The target is a bacterial protein containing a polymerase beta nucleotidyltransferase domain.

Target sequence: MNKMEYRSVWDERKEEERQRRKSAIEKAELVAKVLKDKYHAKETILFGSLVSRPDFLWCGTDIDLLVKGLNSKKYFKILAEVSALAHPFQIDLIPFEKAMSPIKKRALKEGLRI

The binder is an antibody Fv, numbered sequentially along each chain: VH: DVQLQESGPSLVKPSQTLSLTCSVTGDSITDDKWSWIRKFPGNRLEYMGYVSYRGDTYYNPSLKSRISITRDTSKNQYYLDLNSVTTEDTATYYCANYALEYWGQGTLVTVSA VL: DIVLTQSPATLSVTPGNSVSLSCRASQSVGLSLHWYQQKSHESPRLLIKYAEVLDSGIPSRFSGSGSGTDFTLSINSVETEDFGMYFCQQNYDKLVTFGGGTKLEIK

The predicted pose of the binder on its target:
């Protein structure tokens, strides 16, 4: 494999990663819309590896959402539905009202309101 | 199991107000937004608007001067009032939740002199 | 208003054959496009939500695809109970709109 073939394969892999990230953000935006429209969530914040993790630490989920005003009685029903919408990406749905203070602080500082 | 049922008159005279009731069972109307939709002769569907638990409403701009959607949480019902009807308002009227997952069976309302 | 244009207006098919129905939006609706079936004298029934997700209890012969402006509902091996009207619906915008429908009828 010559240098031009190596560069071409590397460029294709970079393009695939960029398209995967774009698709994950699209699914996150869909999930946010459903949470607001159907489940009356007040605010949704995308954080984690899609937004603030470019370097070397890995997260177990593709999409991390901090959600204000989520009905805790329906949490598992909501999680099941939004997980189906987010397929093939894994989603972590974190109620703002129950989130640990470091998670809130990081999401509010670095997250993208969607 | 959420179930919706429309009720009201099947015949309304021009210039009068069309008034319909949607009765909801299997869920509290305080847990969702609730919609009205109509289907004209010729299979054209039109979204009319919704009412929320807090009483917030949204109306299709084409209807906004004539439409009112209200609710009574104690009866678990919500209502459609459409003022100044004409024969062009003849349609089958449906109630449904906001996400349009659960629909009533529909009620045909004919506007005729 | 976001206009949804469905084609064809009528589709005649022999049971057992497969079909595809088209819905085109006048502007992007992302994935917020849904498909309904309505048989004679019945209320609309949700088939596909958010372009590609089957609603509970819908047979696997139904599938949806697309994003943005171009969407397709596919029925693999049409059965006699599938005949009726099919509508697309968008809720990307606050004003919900529906397509004009495709009538699926026996050939």
């Amino acid at each position: 494999m010559n240098k031009m073939e190596y560069r071409s394969v590397w460029d294709e892999r970079k393009e695939e990663e960029r398209q995967r990230r774009k698709s994950a953000i699209e699914k996150a935006e869909l999930v946010a819309k459903v949470l607001k429209d159907k489940y009356h969530a007040k605010e949704t914040i995308l954080f984690g590896s899609l937004v603030s993790r470019p370097d070397f630490l890995w997260c177990g989920t593709d999409i991390d959402l901090l959600v204000k005003g989520l009905n805790s009685k329906k949490y598992f029903k909501i999680l099941a539905e939004v997980s189906a919408l987010a397929h093939p990406f894994q989603i972590d749905l974190i109620p703002f009202e129950k989130a640990m203070s470091p998670i809130k602080k990081r999401a509010l500082k670095e997250g993208l309101r969607i | 199991d959420v179930q919706l049922q429309e009720s009201g008159p099947s015949l309304v005279k021009p210039s009068q107000t069309l008034s319909l009731t949607c009765s909801v069972t299997g869920d509290s109307i305080t847990d969702d937004k609730w919609s009205w939709i109509r289907k004209f002769p010729g299979n054209r569907l039109e979204y009319m608007g919704y009412v929320s638990y807090r009483g917030d409403t949204y109306y299709n701009p084409s209807l906004k001067s004539r439409i009112s959607i209200t609710r009574d949480t104690s009866k678990n019902q919500y209502y459609l009032d459409l003022n100044s009807v004409t024969t062009e308002d003849t349609a089958t009227y449906y109630c449904a939740n906001y996400a349009l997952e659960y629909w009533g069976q529909g009620t045909l309302v004919t506007v005729s002199a | 208003d976001i206009v949804l244009t469905q084609s064809p207006a009528t589709l005649s098919v022999t049971p057992g054959n497969s079909v595809s129905l088209s819905c085109r939006a006048s502007q992007s609706v992302g994935l917020s496009l849904h498909w309904y079936q309505q048989k004679s004298h019945e209320s609309p029934r949700l088939l596909i939500k958010y372009a590609e997700v089957l609603d509970s209890g819908i047979p696997s012969r139904f599938s949806g695809s697309g994003s943005g402006t171009d969407f397709t509902l596919s029925i693999n091996s049409v059965e006699t109970e599938d005949f009726g009207m099919y509508f697309c619906q968008q809720n990307y915008d606050k004003l919900v709109t529906f397509g004009g429908g495709t009538k699926l009828e026996i050939k």

The site is mostly helical. One stretch of the target runs from E26 to Y39 and another carries E81, A84 and L85, with loop residues such as H40, N71 and K74 alongside. At the start, light-chain Y50 lies against the target's hydrophobic L30, V34 and L85, while light-chain E52 and heavy-chain E101 form salt bridges with the target's K27 and K38.

All structures and outcomes here are computed rather than measured, and changes in binding reflect how a structure prediction model scores each variant's interface. Each round is compared with the parent sequence, the best design up to that point.

## Round 1: heavy-chain position 54

What does reversing a charge in CDR-H2, with heavy-chain R54E, do? The variant is a better predicted binder and becomes the parent sequence. Neither side chain holds a lasting contact with the target, so contacts do not explain the gain. A negative charge may simply suit this lysine-rich surface.

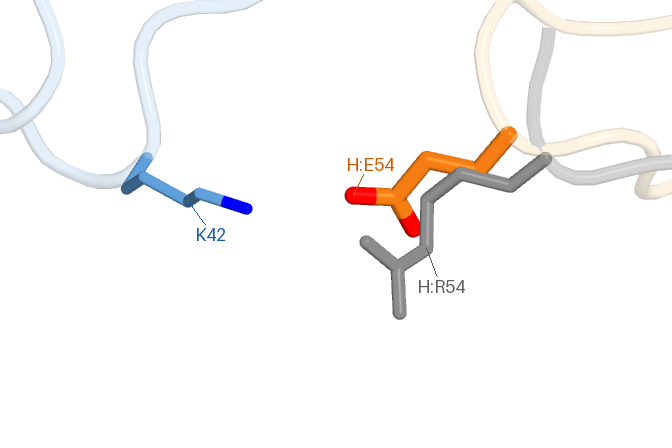
Heavy-chain R54E near the target's K42, with the old side chain gray, the new one orange and target residues blue. Here and below, any dashes link polar atoms that lie close in one sampled model; the text goes by what most predictions agree on, which may be fewer bonds.

## Round 2: light-chain position 91

How does an acid fare in CDR-L3, with light-chain N91D? The change is predicted to be neutral and is not kept. Both residues make a backbone hydrogen bond to the target's K33, and the new charge adds no salt bridge. Neighboring light-chain Y92 loses its own backbone bond to K33, at no evident cost.

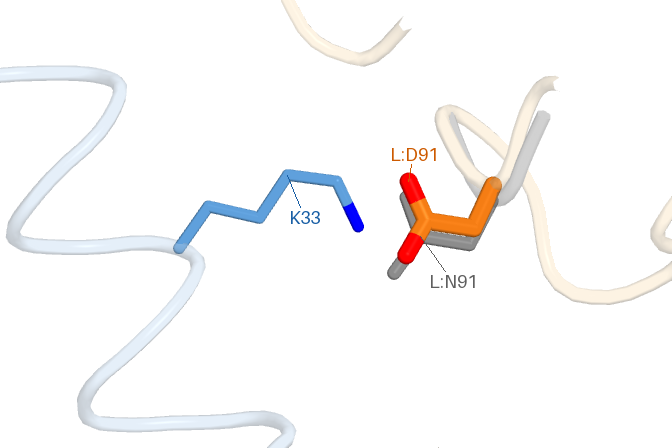
Light-chain N91D with the target's K33.

## Round 3: heavy-chain position 98

What follows from a larger ring in CDR-H3, heavy-chain Y98W? The modelled interface improves, and the change is carried forward. Tyrosine only grazes the target's D37, whereas tryptophan rests against both D37 and K38. Its broad face probably covers the nonpolar portions of these charged residues. Light-chain Y92 also settles against the target's K33, while light-chain N91 loses its backbone bond there.

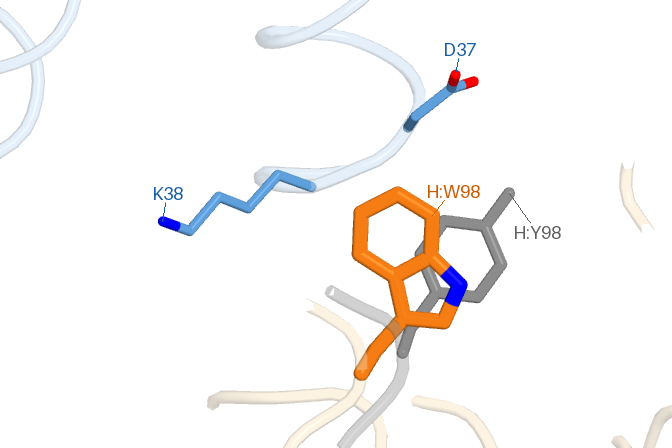
Heavy-chain Y98W with the target's D37 and K38.

## Round 4: heavy-chain position 98

And if the same position becomes small and polar, with heavy-chain W98N? Computed binding goes down, so tryptophan stays. Asparagine keeps neither contact with the target's D37 and K38, presumably for lack of reach. The light-chain shifts of round 3 also reverse.

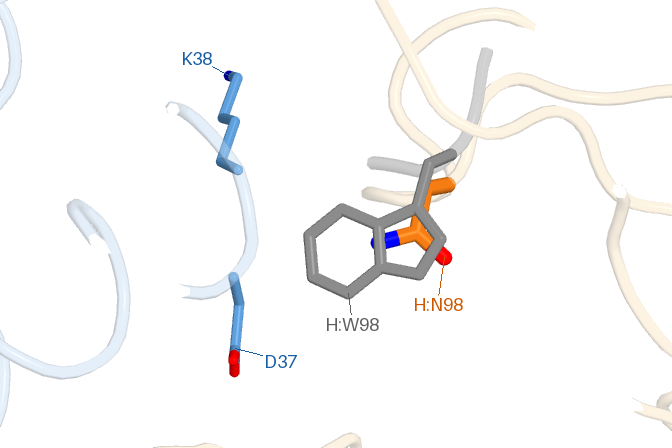
Heavy-chain W98N with the target's D37 and K38.

## Round 5: light-chain position 53

What happens with a long, positive side chain in CDR-L2, light-chain V53R? It is inferior by the score and is dropped. Like valine, arginine lies against the target's A84 and L85, and it adds a hydrogen bond to the A84 backbone. However, heavy-chain E101 moves away from the target's E81 and loses its salt bridge with K38. That distant loss may outweigh the local gain.

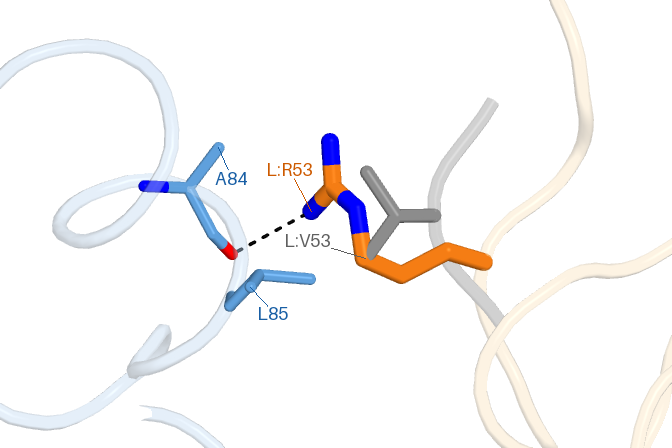
Light-chain V53R with the target's A84 and L85.

## Round 6: both chains

How does heavy-chain D31Y+K33F+Y53T fare together with light-chain Y92E? This is a far poorer predicted binder, and it is discarded. In the parent sequence, heavy-chain K33 and Y53 hydrogen-bond to the backbone of the target's D37 and K38, and Y53 also leans on H40. Heavy-chain D31 brushes the target's K74, and light-chain Y92 engages the target's K33. The variant cannot be placed reliably, so its contacts are unknown and no single change can be blamed.

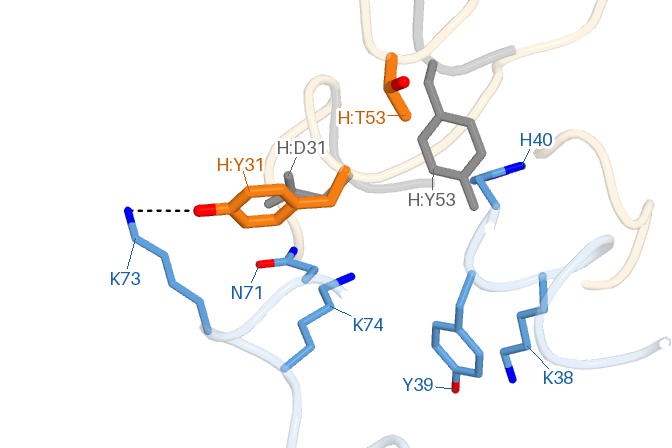
Heavy-chain D31Y+Y53T with the target's K38, Y39, H40, N71, K73 and K74.

## Round 7: heavy-chain position 102

Does heavy-chain Y102E, at the end of CDR-H3, make a difference? Computed binding stays about level, and the parent sequence stands. Neither residue engages the target consistently, which may explain the tolerance. Light-chain Y92 stops resting against the target's K33 without apparent penalty.

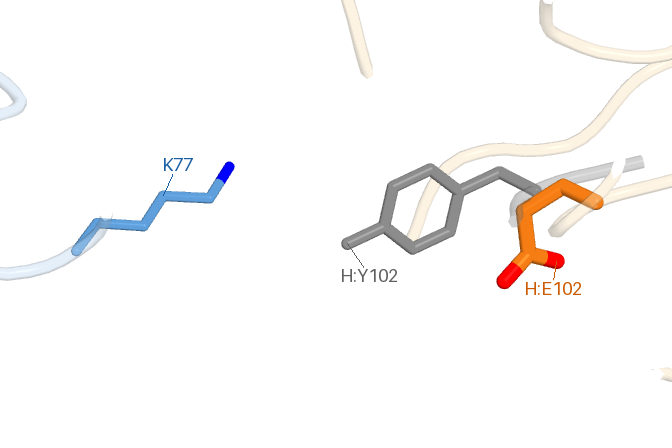
Heavy-chain Y102E near the target's K77.

## Round 8: both chains

What comes of heavy-chain D31E with light-chain G30S+L54R+V96I? The set is predicted to be beneficial, and all four changes are kept. Glutamate, one carbon longer than aspartate, turns a glancing contact with the target's K74 into a salt bridge. Light-chain S30 now just reaches the target's E26, while the other two positions stay out of contact. The salt bridge is a plausible cause, but no variant isolates it.

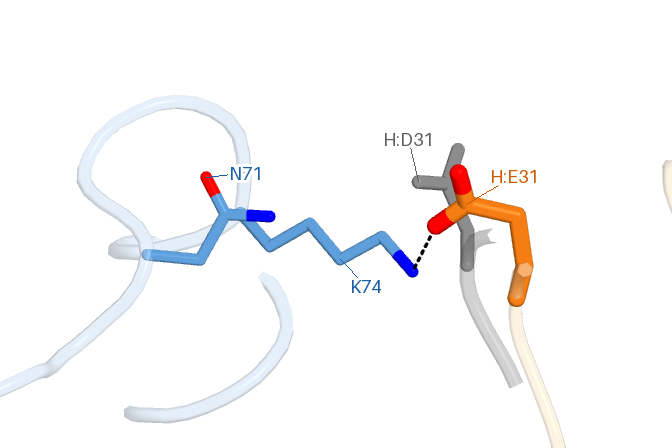
Heavy-chain D31E with the target's N71 and K74.

## Round 9: both chains

What about heavy-chain S52D with light-chain A51V? Computed binding goes up, and the pair joins the parent sequence. Neither position holds on to the target before or after, but heavy-chain E54 gains a hydrogen bond to the target's H40. The effect may be indirect, through loop positioning, and cannot be assigned to either change.

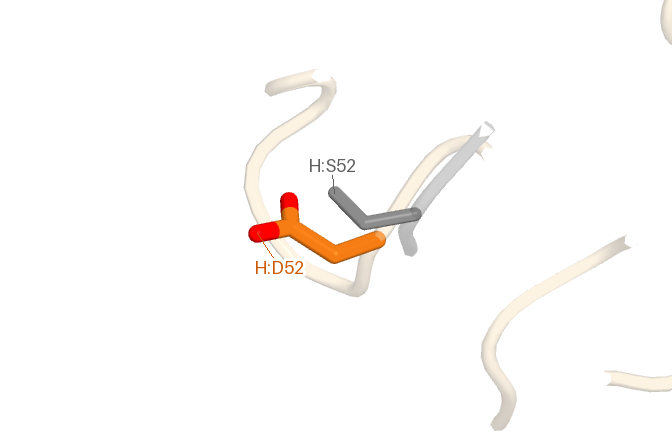
Heavy-chain S52D, with no target residue close enough to be drawn.

## Round 10: both chains

How does the design respond to heavy-chain Y53F with light-chain N91R? The modelled interface deteriorates, and both are rejected. Phenylalanine still meets the target's H40 but lacks the hydroxyl that bonded to the K38 backbone. Light-chain R91, like asparagine, only skims the target's K33, and light-chain Y92 loses its backbone bond there. Heavy-chain D27 gains a salt bridge with the target's K74. The missing hydroxyl is a reasonable suspect, though it is not tested alone.

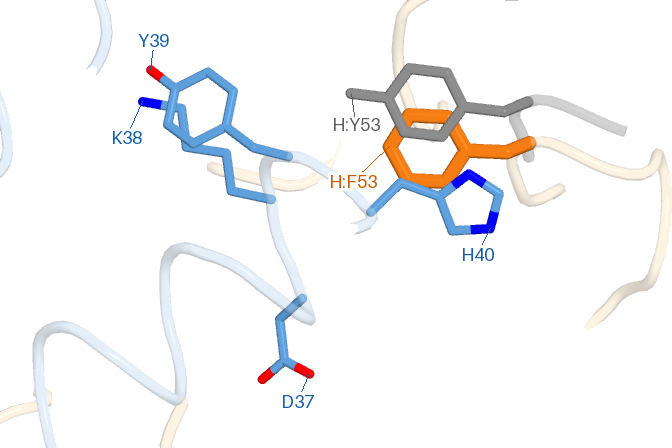
Heavy-chain Y53F with the target's D37, K38, Y39 and H40.

## Round 11: both chains

What results from heavy-chain A99E+E101D with light-chain E52A+N91H? The combination is predicted to be strongly deleterious and is set aside. Heavy-chain E99 keeps alanine's contact with the target's K38 and takes over the salt bridge that the shorter D101 loses, but it sits near the like-charged E81. Light-chain A52 cannot pair with the target's K27, and light-chain H91 still only skims K33. Heavy-chain E31 and E54 also lose hydrogen bonds to the target's K74 and H40. These losses probably add up.

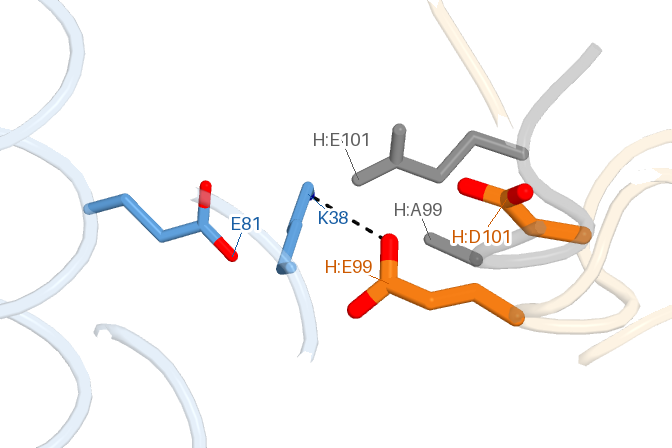
Heavy-chain A99E+E101D with the target's K38 and E81.

## Round 12: light-chain position 31

What does proline do in CDR-L1, with light-chain L31P? Computed binding goes down sharply, so leucine remains. Leucine nestles against the target's E26 and L30, while proline makes only faint contact with L30 and may also distort the loop. Light-chain Y92 loses its backbone bond to the target's K33, although the salt bridge from heavy-chain D27 to the target's K74 appears again.

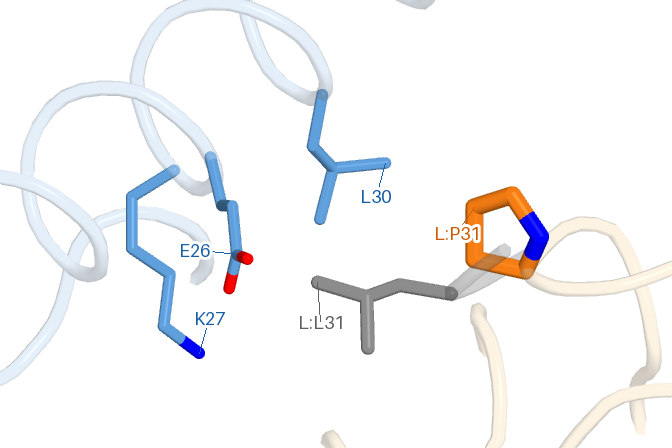
Light-chain L31P with the target's E26, K27 and L30.

## Round 13: heavy-chain position 98

In the present background, how does heavy-chain W98Y compare? It is a poorer predicted binder and is not adopted. Tyrosine covers the target's D37 but misses K38, although light-chain N91 regains its backbone bond to the target's K33. With rounds 3 and 4, this suggests that spanning both residues is what matters.

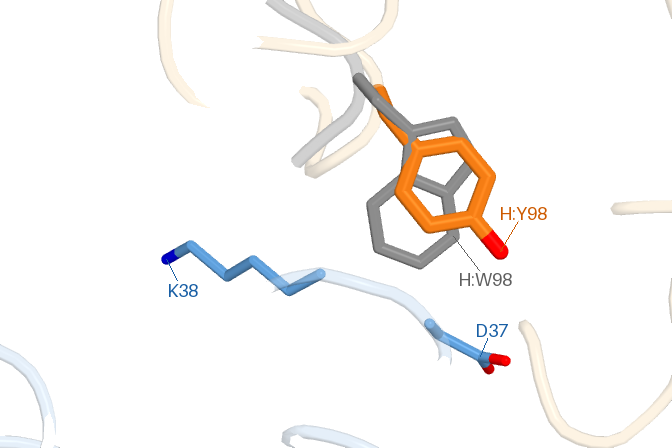
Heavy-chain W98Y with the target's D37 and K38.

## Round 14: both chains

Where does heavy-chain K33R+W98R with light-chain L31Y+N91D lead? The variant is far inferior by the score, and none of it is kept. Heavy-chain R33 preserves the bond to the target's D37 backbone and adds packing there, but R98 loses both of tryptophan's contacts. Light-chain Y31 meets the target's L30 but not E26, and light-chain D91 remains marginal at K33. Heavy-chain E31 and light-chain Y92 lose their backbone bonds, while heavy-chain D27 pairs with the target's K74. Losing tryptophan and leucine probably contributes, given the single changes at those positions.

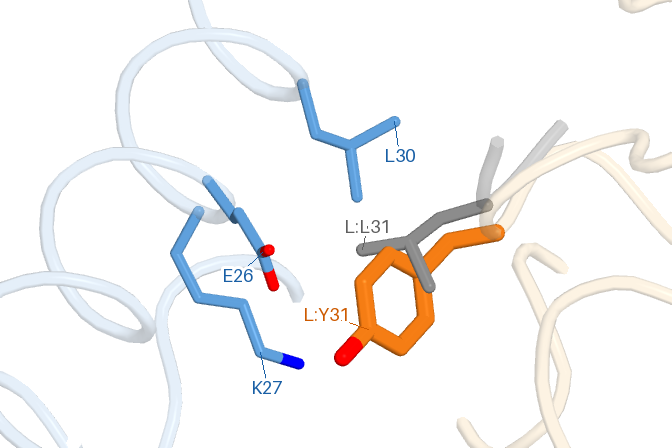
Light-chain L31Y with the target's E26, K27 and L30.

## Round 15: light-chain position 31

With the target's E26 nearby, what does light-chain L31K do? It is predicted to be deleterious and is left out. Lysine forms no salt bridge and gives up leucine's contacts with the target's E26 and L30, though heavy-chain D27 again pairs with the target's K74. As with proline, the likely cost is lost nonpolar packing.

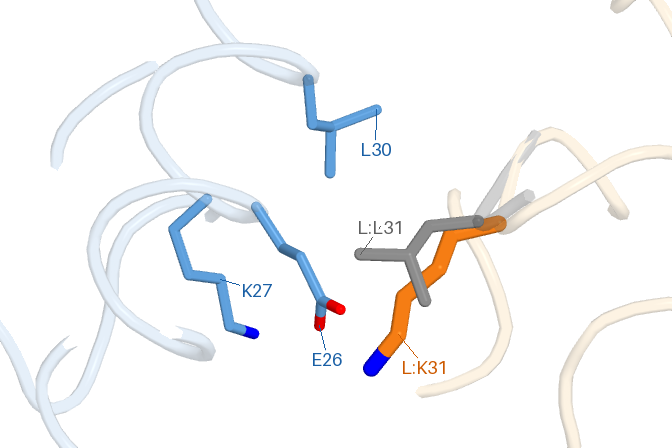
Light-chain L31K with the target's E26, K27 and L30.

## The resulting design

The best design is the one from round 9: VH: DVQLQESGPSLVKPSQTLSLTCSVTGDSITEDKWSWIRKFPGNRLEYMGYVDYEGDTYYNPSLKSRISITRDTSKNQYYLDLNSVTTEDTATYYCANWALEYWGQGTLVTVSA VL: DIVLTQSPATLSVTPGNSVSLSCRASQSVSLSLHWYQQKSHESPRLLIKYVEVRDSGIPSRFSGSGSGTDFTLSINSVETEDFGMYFCQQNYDKLITFGGGTKLEIK

It carries heavy-chain D31E+S52D+R54E+Y98W and light-chain G30S+A51V+L54R+V96I. It is a far better predicted binder than the start, with a confidently modelled interface. In this model, heavy-chain E31 hydrogen-bonds to the target's N71 and makes a backbone hydrogen bond with K74.

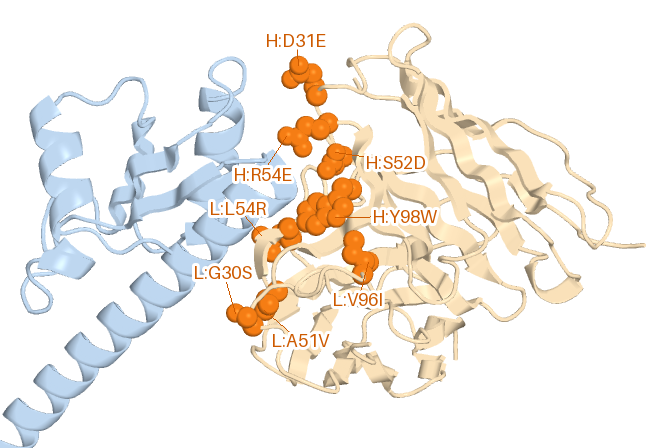
The whole final complex, with the target pale blue, the binder pale orange and side chains that differ from the start as orange spheres.

## What the target wants

The predictions favor tryptophan at heavy-chain 98, spanning the target's D37 and K38, and leucine at light-chain 31, against E26 and L30. They also favor compact valine over arginine at light-chain 53, beside the target's A84 and L85. Light-chain Y50 covers the neighboring hydrophobic patch, though it is never varied.

Around this packing, the favored design places glutamates at heavy-chain 31, 54 and 101 and light-chain 52, facing the target's K74, H40, K38 and K27 respectively. Heavy-chain K33 and Y53 donate hydrogen bonds to the target's backbone. Of these polar positions, only heavy-chain 54 is tested alone.

The predictions argue against smaller side chains at heavy-chain 98, proline or lysine at light-chain 31, and replacing several contact residues at once. A new hydrogen bond or salt bridge is not expected to help when established contacts are lost along the way.